A leucine on one helix of orotate phosphoribosyltransferase from Pseudomonadota lies at the heart of this binding site, with lysines, glutamates and a tryptophan around it. A 64-residue minibinder covers the site mainly with its first and third helices. All structures and binding outcomes here are computed predictions, and none has been measured in an experiment.

Target sequence: MFKSHIAEDILAEHLVSHGAVSFLTEAPMRLKSGLITPIYVDNRTLTAFPDAWRDIIETMASRVAELNLEFDVVAGVEGAGVSHAAALAYRLSKPSIFVRQTAKTYGNHSRVEGASVKGKRVLIIEDHISTGLSLLSAVEALKAEGAEVTDCLAITSFGIDETTKLFKKENVVCHEMLDFSKVLDKAVEMGKLTAEEKSTLGDWLQNPWTWAARHAITPTGSEN

Starting binder: HKSFAQLLLDLALIIMEDHGIKDPEIVRQMEDLRDELEAQGATDDDVFEGFAPFRMRLAILQAQ

Folding the sequences together gives this model.
């Protein structure tokens, strides 16, 4: 058996130690989606840490095998998903493409860069799933070009119930590489989060959309 | 193939169903907004901004 399984504990340590996750319990912020959050996830810097990034990509490759996923092309969601998709595609000897946030202002005005996806099965890659709207926008762009898209790999996901229902409605399954609860546990273990703060974040994770209203919270910043 | 405005509408409808919010006027207003944003060829940022008032209203209704 050549498969390796990198423990979720190791991946969680990578995320916490490299600052991919920010805990904002004292200063919640508003995301573009309108979601008010005490947790901000930005995996864009993980590619600067080759050992951590290798562990992430090898975990994705192992999950492709474990889930017996069948696809022709690996696509990244612009921006943070592009690097991970390219590395995974290289690791698996598959074509790599990406989906732009906006259509080109010239040429064919497509959001799909790299190659035609007409008639192709596409594995789509994201770094983190919050509301899932950016991922699904990219899925719709791929489908408009004639692709079949049924599966996504992401490093982490908040696991928002409404997002999961939206994925089901759109016939997309998202496979995260580690449970977000492992990130919170690791953060407490490493002294980055108190047990009381973890309890607050757990409450948020159970119903993120109502949290600010339920606790009369006013956000102190906004995501651009 | 769904527009980004339709995706936001679908999410808002799921939230309303999950929290027992029954308000046909809010639904009609969001449907009208989706139609307008589609007709304009609105960007994802414009769609997010256009739906912001409904996110605020839904958050208030959920707290009741």
């Amino acid at each position: 058996m050549f498969k390796s399984h990198i423990a979720e504990d190791i991946l969680a340590e990578h995320l916490v130690s490299h600052g991919a996750v920010s805990f904002l319990t004292e200063a919640p912020m508003r995301l573009k989606s309108g979601l008010i959050t005490p947790i901000y996830v930005d995996n864009r810097t993980l590619t600067a840490f080759p050992d951590a990034w290798r562990d992430i990509i090898e975990t994705m490759a192992s999950r492709v095998a474990e889930l017996n996923l069948e696809f022709d092309v690996v696509a990244g969601v612009e921006g943070a998903g592009v690097s991970h998709a390219a590395a995974l595609a290289y690791r698996l000897s598959k074509p790599s493409i990406f989906v732009r946030q906006t259509a080109k202002t010239y040429g064919n005005h497509s959001r799909v860069e790299g190659a035609s996806v007409k008639g192709k099965r596409v594995l789509i890659i994201e770094d983190h799933i919050s509301t899932g709207l950016s991922l699904l926008s990219a899925v719709e762009a791929l489908k408009a070009e004639g692709a079949e898209v049924t599966d996504c790999l992401a490093i982490t996901s908040f696991g928002i119930d409404e997002t999961t229902k939206l994925f089901k409605k759109e016939n997309v399954v998202c496979h995260e590489m580690l449970d977000f609860s492992k990130v919170l546990d690791k953060a407490v273990e490493m002294g980055k989060l108190t047990a009381e703060e973890k309890s607050t974040l757990g409450d948020w994770l159970q119903n993120p959309w109502t949290w600010a209203a339920r606790h009369a919270i006013t956000p102190t910043g906004s995501e651009n | 193939h769904k527009s980004f405005a339709q995706l936001l509408l679908d999410l808002a409808l799921i939230i309303m169903e999950d929290h027992g919010i029954k308000d046909p006027e809010i639904v009609r207003q969001m449907e009208d907004l989706r139609d307008e944003l589609e007709a304009q060829g609105a960007t994802d940022d414009d769609v997010f901004e256009g739906f912001a008032p409904f996110r605020m209203r839904l958050a208030i209704l959920q707290a009741q």

Each variant makes one change to the parent sequence, meaning the best design so far.

## Variant 1: A59R

What happens when the binder's Ala59, in helix 3, becomes arginine?

Prediction: A59R is expected to reduce affinity greatly. Alanine only grazes the target's Ala213, and with arginine the binder cannot be placed with confidence. A long, charged side chain may fit poorly here, but there are no reliable contacts to show why.

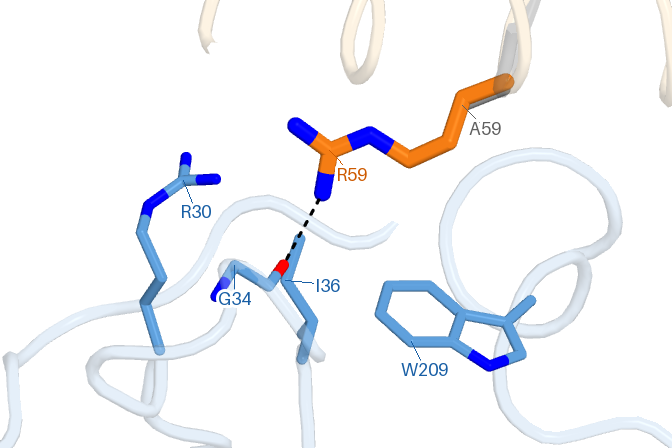
A59R with target residues Arg30, Gly34, Ile36 and Trp209; close-ups show the old side chain in gray, the new in orange and target residues in blue. In every panel, a dashed line is a polar contact in that particular model; the description keeps to bonds found in a majority of the models.

## Variant 2: A59Q

How does glutamine fare at the same position?

Prediction: A59Q is expected to enhance affinity, and it joins the parent sequence. Glutamine still brushes the target's Ala213 and now reaches lightly to Arg30, Gly34 and Ile36. A neutral amide may suit this strand by spanning the gap without arginine's bulk or charge. Elsewhere, the target's Ser137 gains contact with binder Leu7 and loses its hydrogen bond to binder Asp44.

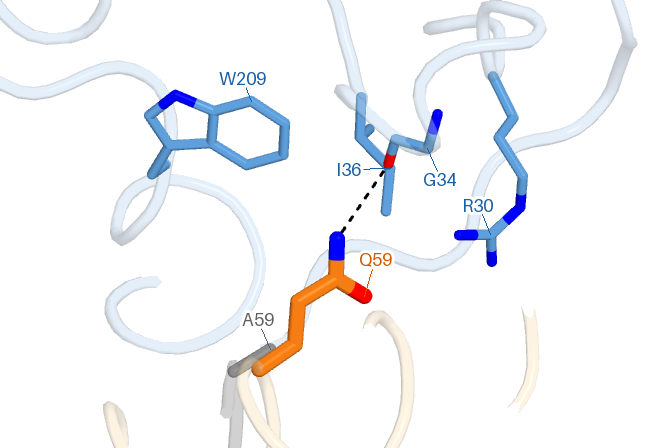
A59Q with target residues Arg30, Gly34, Ile36 and Trp209.

## Variant 3: K2S

What if Lys2, in the binder's opening loop, becomes serine?

Prediction: K2S is expected to reduce affinity sharply. Lysine lies against the target's Glu140 and Glu170, making a backbone hydrogen bond to the first and a salt bridge with the second. Serine hardly reaches either. These interactions apparently outweigh any repulsion between the lysine and the target's nearby Lys169.

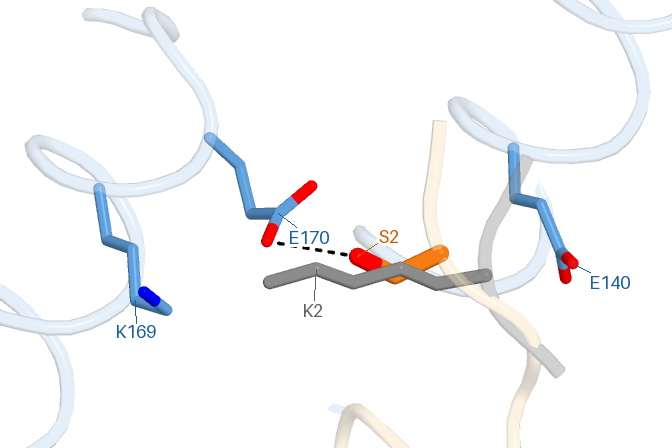
K2S with target residues Glu140, Lys169 and Glu170.

## Variant 4: F48I

What does isoleucine do in place of the binder's Phe48, in helix 3?

Prediction: F48I is expected to reduce affinity. The phenyl ring rests against the target's Lys32, Ser33 and Leu133, whereas isoleucine keeps only Lys32. Both are hydrophobic, but the shorter, branched side chain probably covers this surface less well than a flat ring.

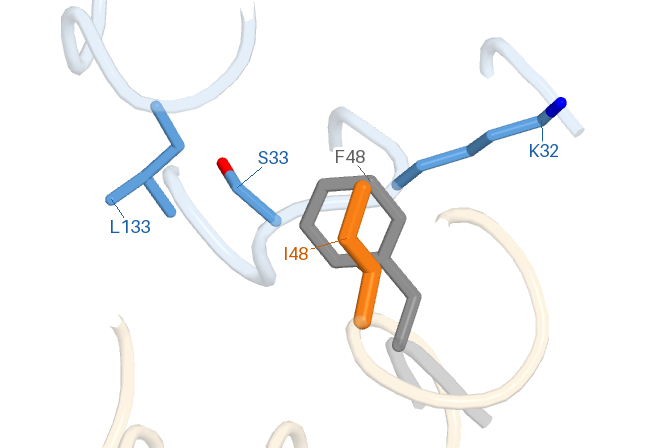
F48I with target residues Lys32, Ser33 and Leu133.

## Variant 5: Q62A

Near the end of binder helix 3, what follows when Gln62 becomes alanine?

Prediction: Q62A is expected to enhance affinity and is carried forward. Glutamine skims the target's Trp209 and Thr210, and alanine skims only Thr210. Binder Gln59 now settles against Trp209, while binder His19 loses contact with Thr210. Trimming a little-used side chain may let its neighbour sit better.

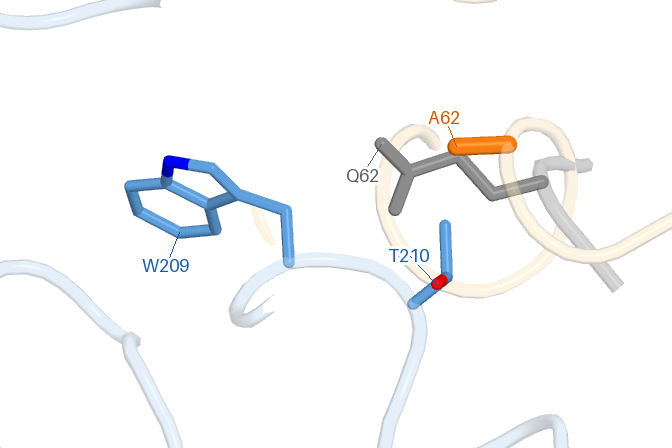
Q62A with target residues Trp209 and Thr210.

## Variant 6: D10G

How does the binder respond to glycine at Asp10, in helix 1?

Prediction: D10G is expected to reduce affinity. Aspartate leans on the target's Lys169, though it also lies near the like-charged Glu170. Glycine has only a glancing contact with the target's Leu166. Losing an acid beside a lysine may be the cost, and glycine's flexibility also tends to destabilize helices.

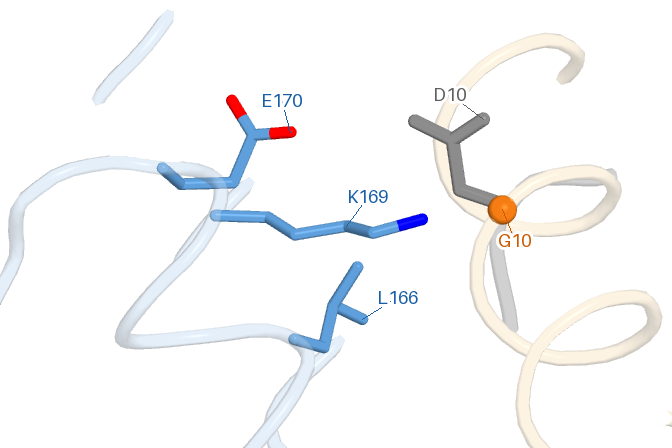
D10G with target residues Leu166, Lys169 and Glu170.

## Variant 7: H1Q

What happens when the binder's first residue, His1, becomes glutamine?

Prediction: H1Q is expected to leave affinity about the same, so histidine stays. Histidine touches the target's Lys143 and Ala144 and hydrogen-bonds to the Lys143 backbone. Glutamine retains just the Ala144 contact. A hydrogen bond at a presumably mobile chain end may be worth little.

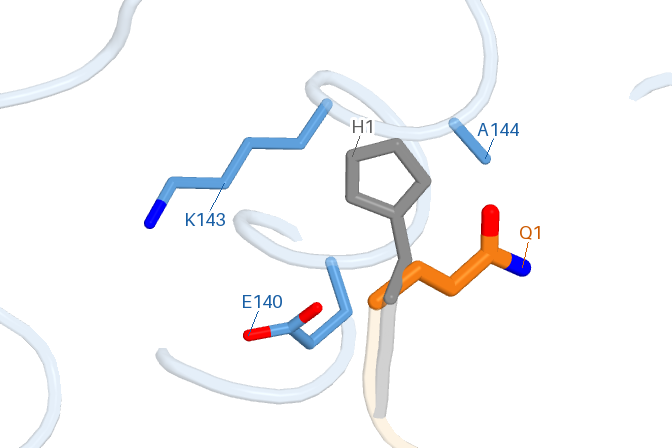
H1Q with target residues Glu140, Lys143 and Ala144.

## Variant 8: L8N

What if Leu8, in binder helix 1, becomes asparagine?

Prediction: L8N is expected to enhance affinity greatly, and it enters the parent sequence. Both side chains sit against the target's central Leu133, so that contact alone does not explain the gain. Elsewhere, binder Leu11, Arg55 and Met56 pick up the target's Thr131, Trp209 and Arg30, respectively. Arg55 gives up a hydrogen bond to the backbone of target Lys32, and binder Ala63 leaves target Ala213. The smaller, polar residue may allow the whole binder to seat differently.

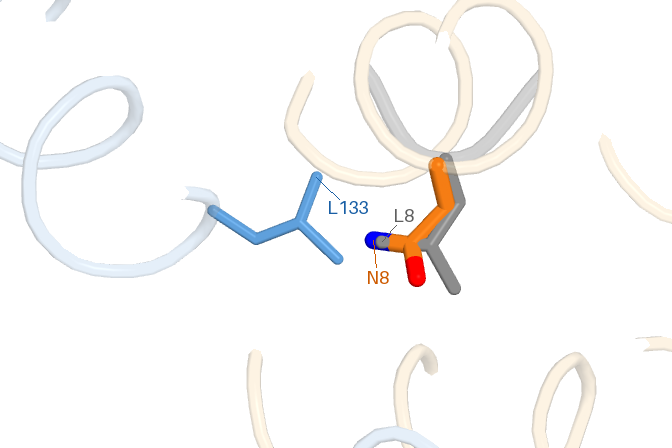
L8N with target residue Leu133.

## Variant 9: A62L

Back at binder position 62, how does leucine compare with alanine?

Prediction: A62L is expected to reduce affinity. Leucine presses on the target's Thr210, which alanine scarcely meets, and some contacts form elsewhere. However, binder Arg55 loses its packing against target Ser33 and Gly34. Since alanine outranks both glutamine and leucine, bulk here probably shifts helix 3 unfavorably.

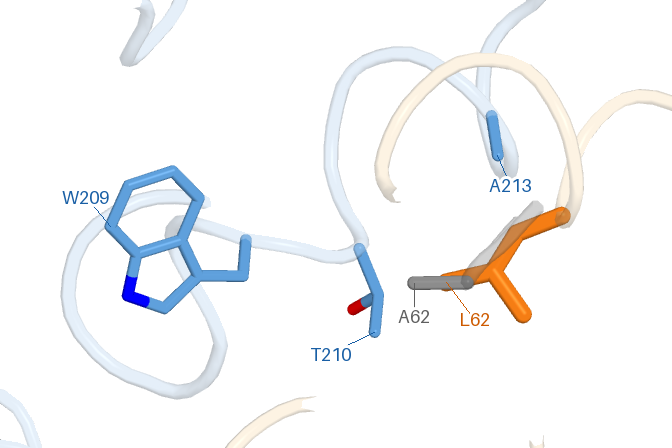
A62L, with the old binder laid onto the new pose, beside target residues Trp209, Thr210 and Ala213.

## Variant 10: D45W

What does tryptophan do in place of Asp45, early in binder helix 3?

Prediction: D45W is expected to reduce affinity. Aspartate forms a salt bridge with the target's Lys32. Tryptophan lies against the same lysine but cannot supply the opposite charge, which suggests that ion pairing matters more here than added surface.

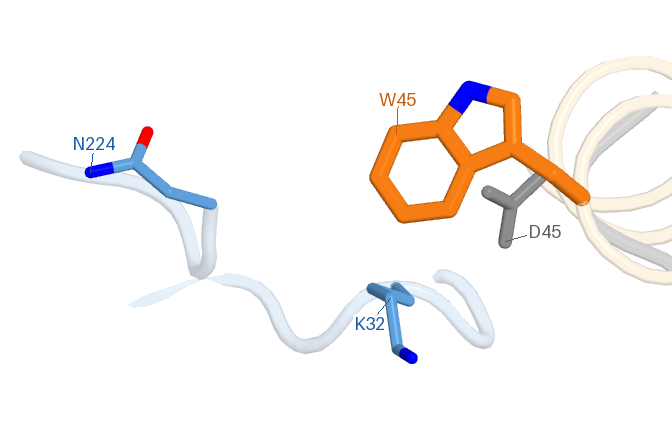
D45W with target residues Lys32 and Asn224.

## Variant 11: R55Q

Further along that helix, what if Arg55 becomes glutamine?

Prediction: With R55Q, affinity is expected to hold roughly steady, and the parent sequence keeps arginine. Arginine hydrogen-bonds to the backbone of the target's Ser33 and contacts Ser33, Gly34 and Trp209. Glutamine preserves only the packing against Ser33 and Gly34, which may be the useful part of this position's role.

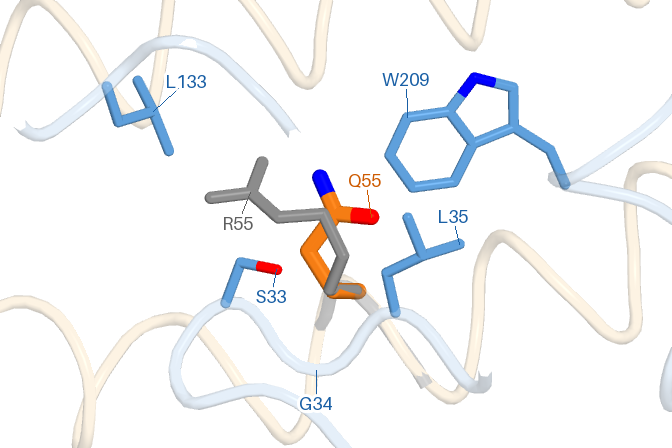
R55Q with target residues Ser33, Gly34, Leu35, Leu133 and Trp209.

## Variant 12: H1N

How does asparagine fare in place of the binder's His1?

Prediction: H1N is expected to make little difference to affinity and is not adopted. Like glutamine, asparagine keeps the target's Ala144 and lets go of Lys143. The agreement between these variants suggests that the Lys143 interactions are dispensable.

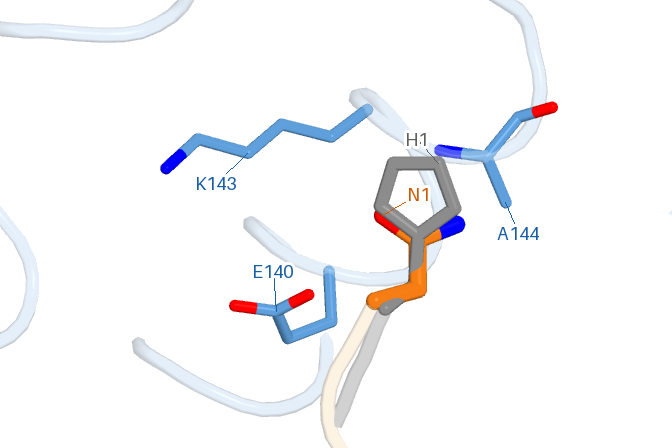
H1N with target residues Glu140, Lys143 and Ala144.

## Variant 13: F48Y

What happens when the binder's Phe48 becomes tyrosine?

Prediction: F48Y is expected to leave affinity essentially unchanged, so phenylalanine remains. Tyrosine holds on to the target's Lys32 and Ser33 but not Leu133. Isoleucine also loses Leu133 and fares worse, so an aromatic ring against the Lys32 and Ser33 loop seems to be what counts.

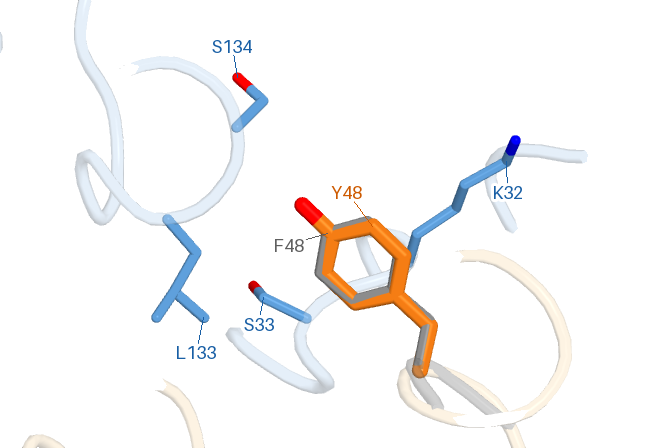
F48Y with target residues Lys32, Ser33, Leu133 and Ser134.

## Variant 14: N8F

At binder position 8, how does phenylalanine compare with asparagine?

Prediction: N8F is expected to reduce affinity substantially. The ring still meets the target's Leu133, but binder Phe48 no longer does. Binder Leu11 and Arg55 also lose the target contacts, Thr131 and Trp209, that accompany asparagine. Together with the leucine result, this suggests that a large hydrophobic residue here keeps other side chains from seating well.

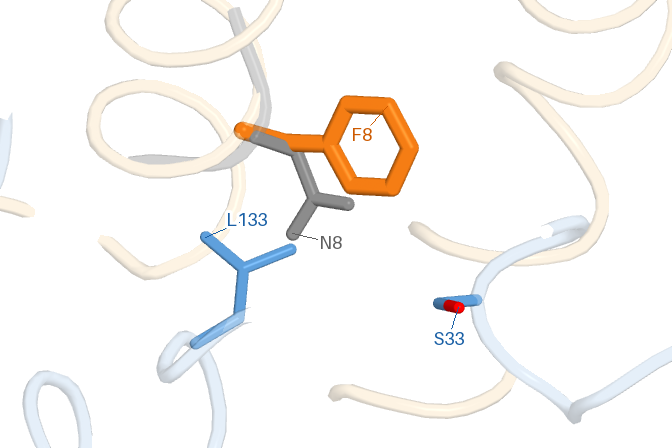
N8F with target residues Ser33 and Leu133.

## Variant 15: D18N

What if Asp18, in binder helix 1, becomes asparagine?

Prediction: Affinity is expected to stay about level with D18N, and aspartate is retained. Aspartate makes a salt bridge with the target's Lys165 but sits close to the like-charged Glu162. Asparagine touches both and hydrogen-bonds to them and to target Asp161. The new bonds and relieved repulsion plausibly offset the lost salt bridge.

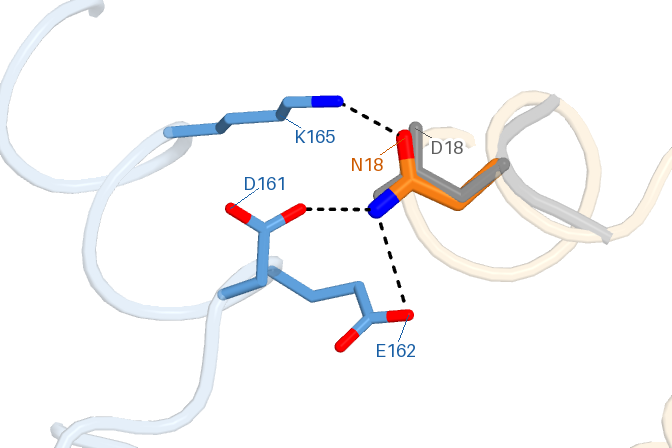
D18N with target residues Asp161, Glu162 and Lys165.

## What this target wants

The best design is variant 8, which combines A59Q, Q62A and L8N. Its interface is predicted with confidence, and its affinity is expected to be far higher than that of the starting binder.

Final binder: HKSFAQLNLDLALIIMEDHGIKDPEIVRQMEDLRDELEAQGATDDDVFEGFAPFRMRLQILAAQ

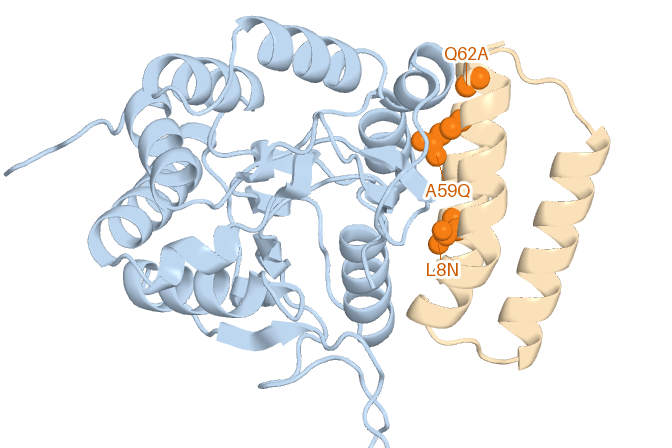
The final complex, with the target pale blue, the binder pale orange and the side chains that differ from the start as orange spheres.

The predictions favor a hydrophobic centre with charge pairs around it. In helix 1, binder Phe4, Leu7, Leu11, Ile14 and Ile15 cover the target's Leu133, Leu136, Leu166 and Trp209, although no variant tests them. Among them, position 8 does best with a compact asparagine. At the edges, the predictions favor binder Lys2 by target Glu140 and Glu170, binder Asp10 by target Lys169, and binder Asp45 by target Lys32.

In helix 3, they favor an aromatic ring at 48, a small residue at 62 and glutamine at 59, which in the final model hydrogen-bonds to the backbone of target Gly34 and Ile36. Binder positions 1, 18 and 55 tolerate the amides tried. For predicted affinity, the things to avoid are arginine at 59, bulky side chains at 8 or 62, isoleucine at 48, and giving up the charged side chains at 2, 10 and 45.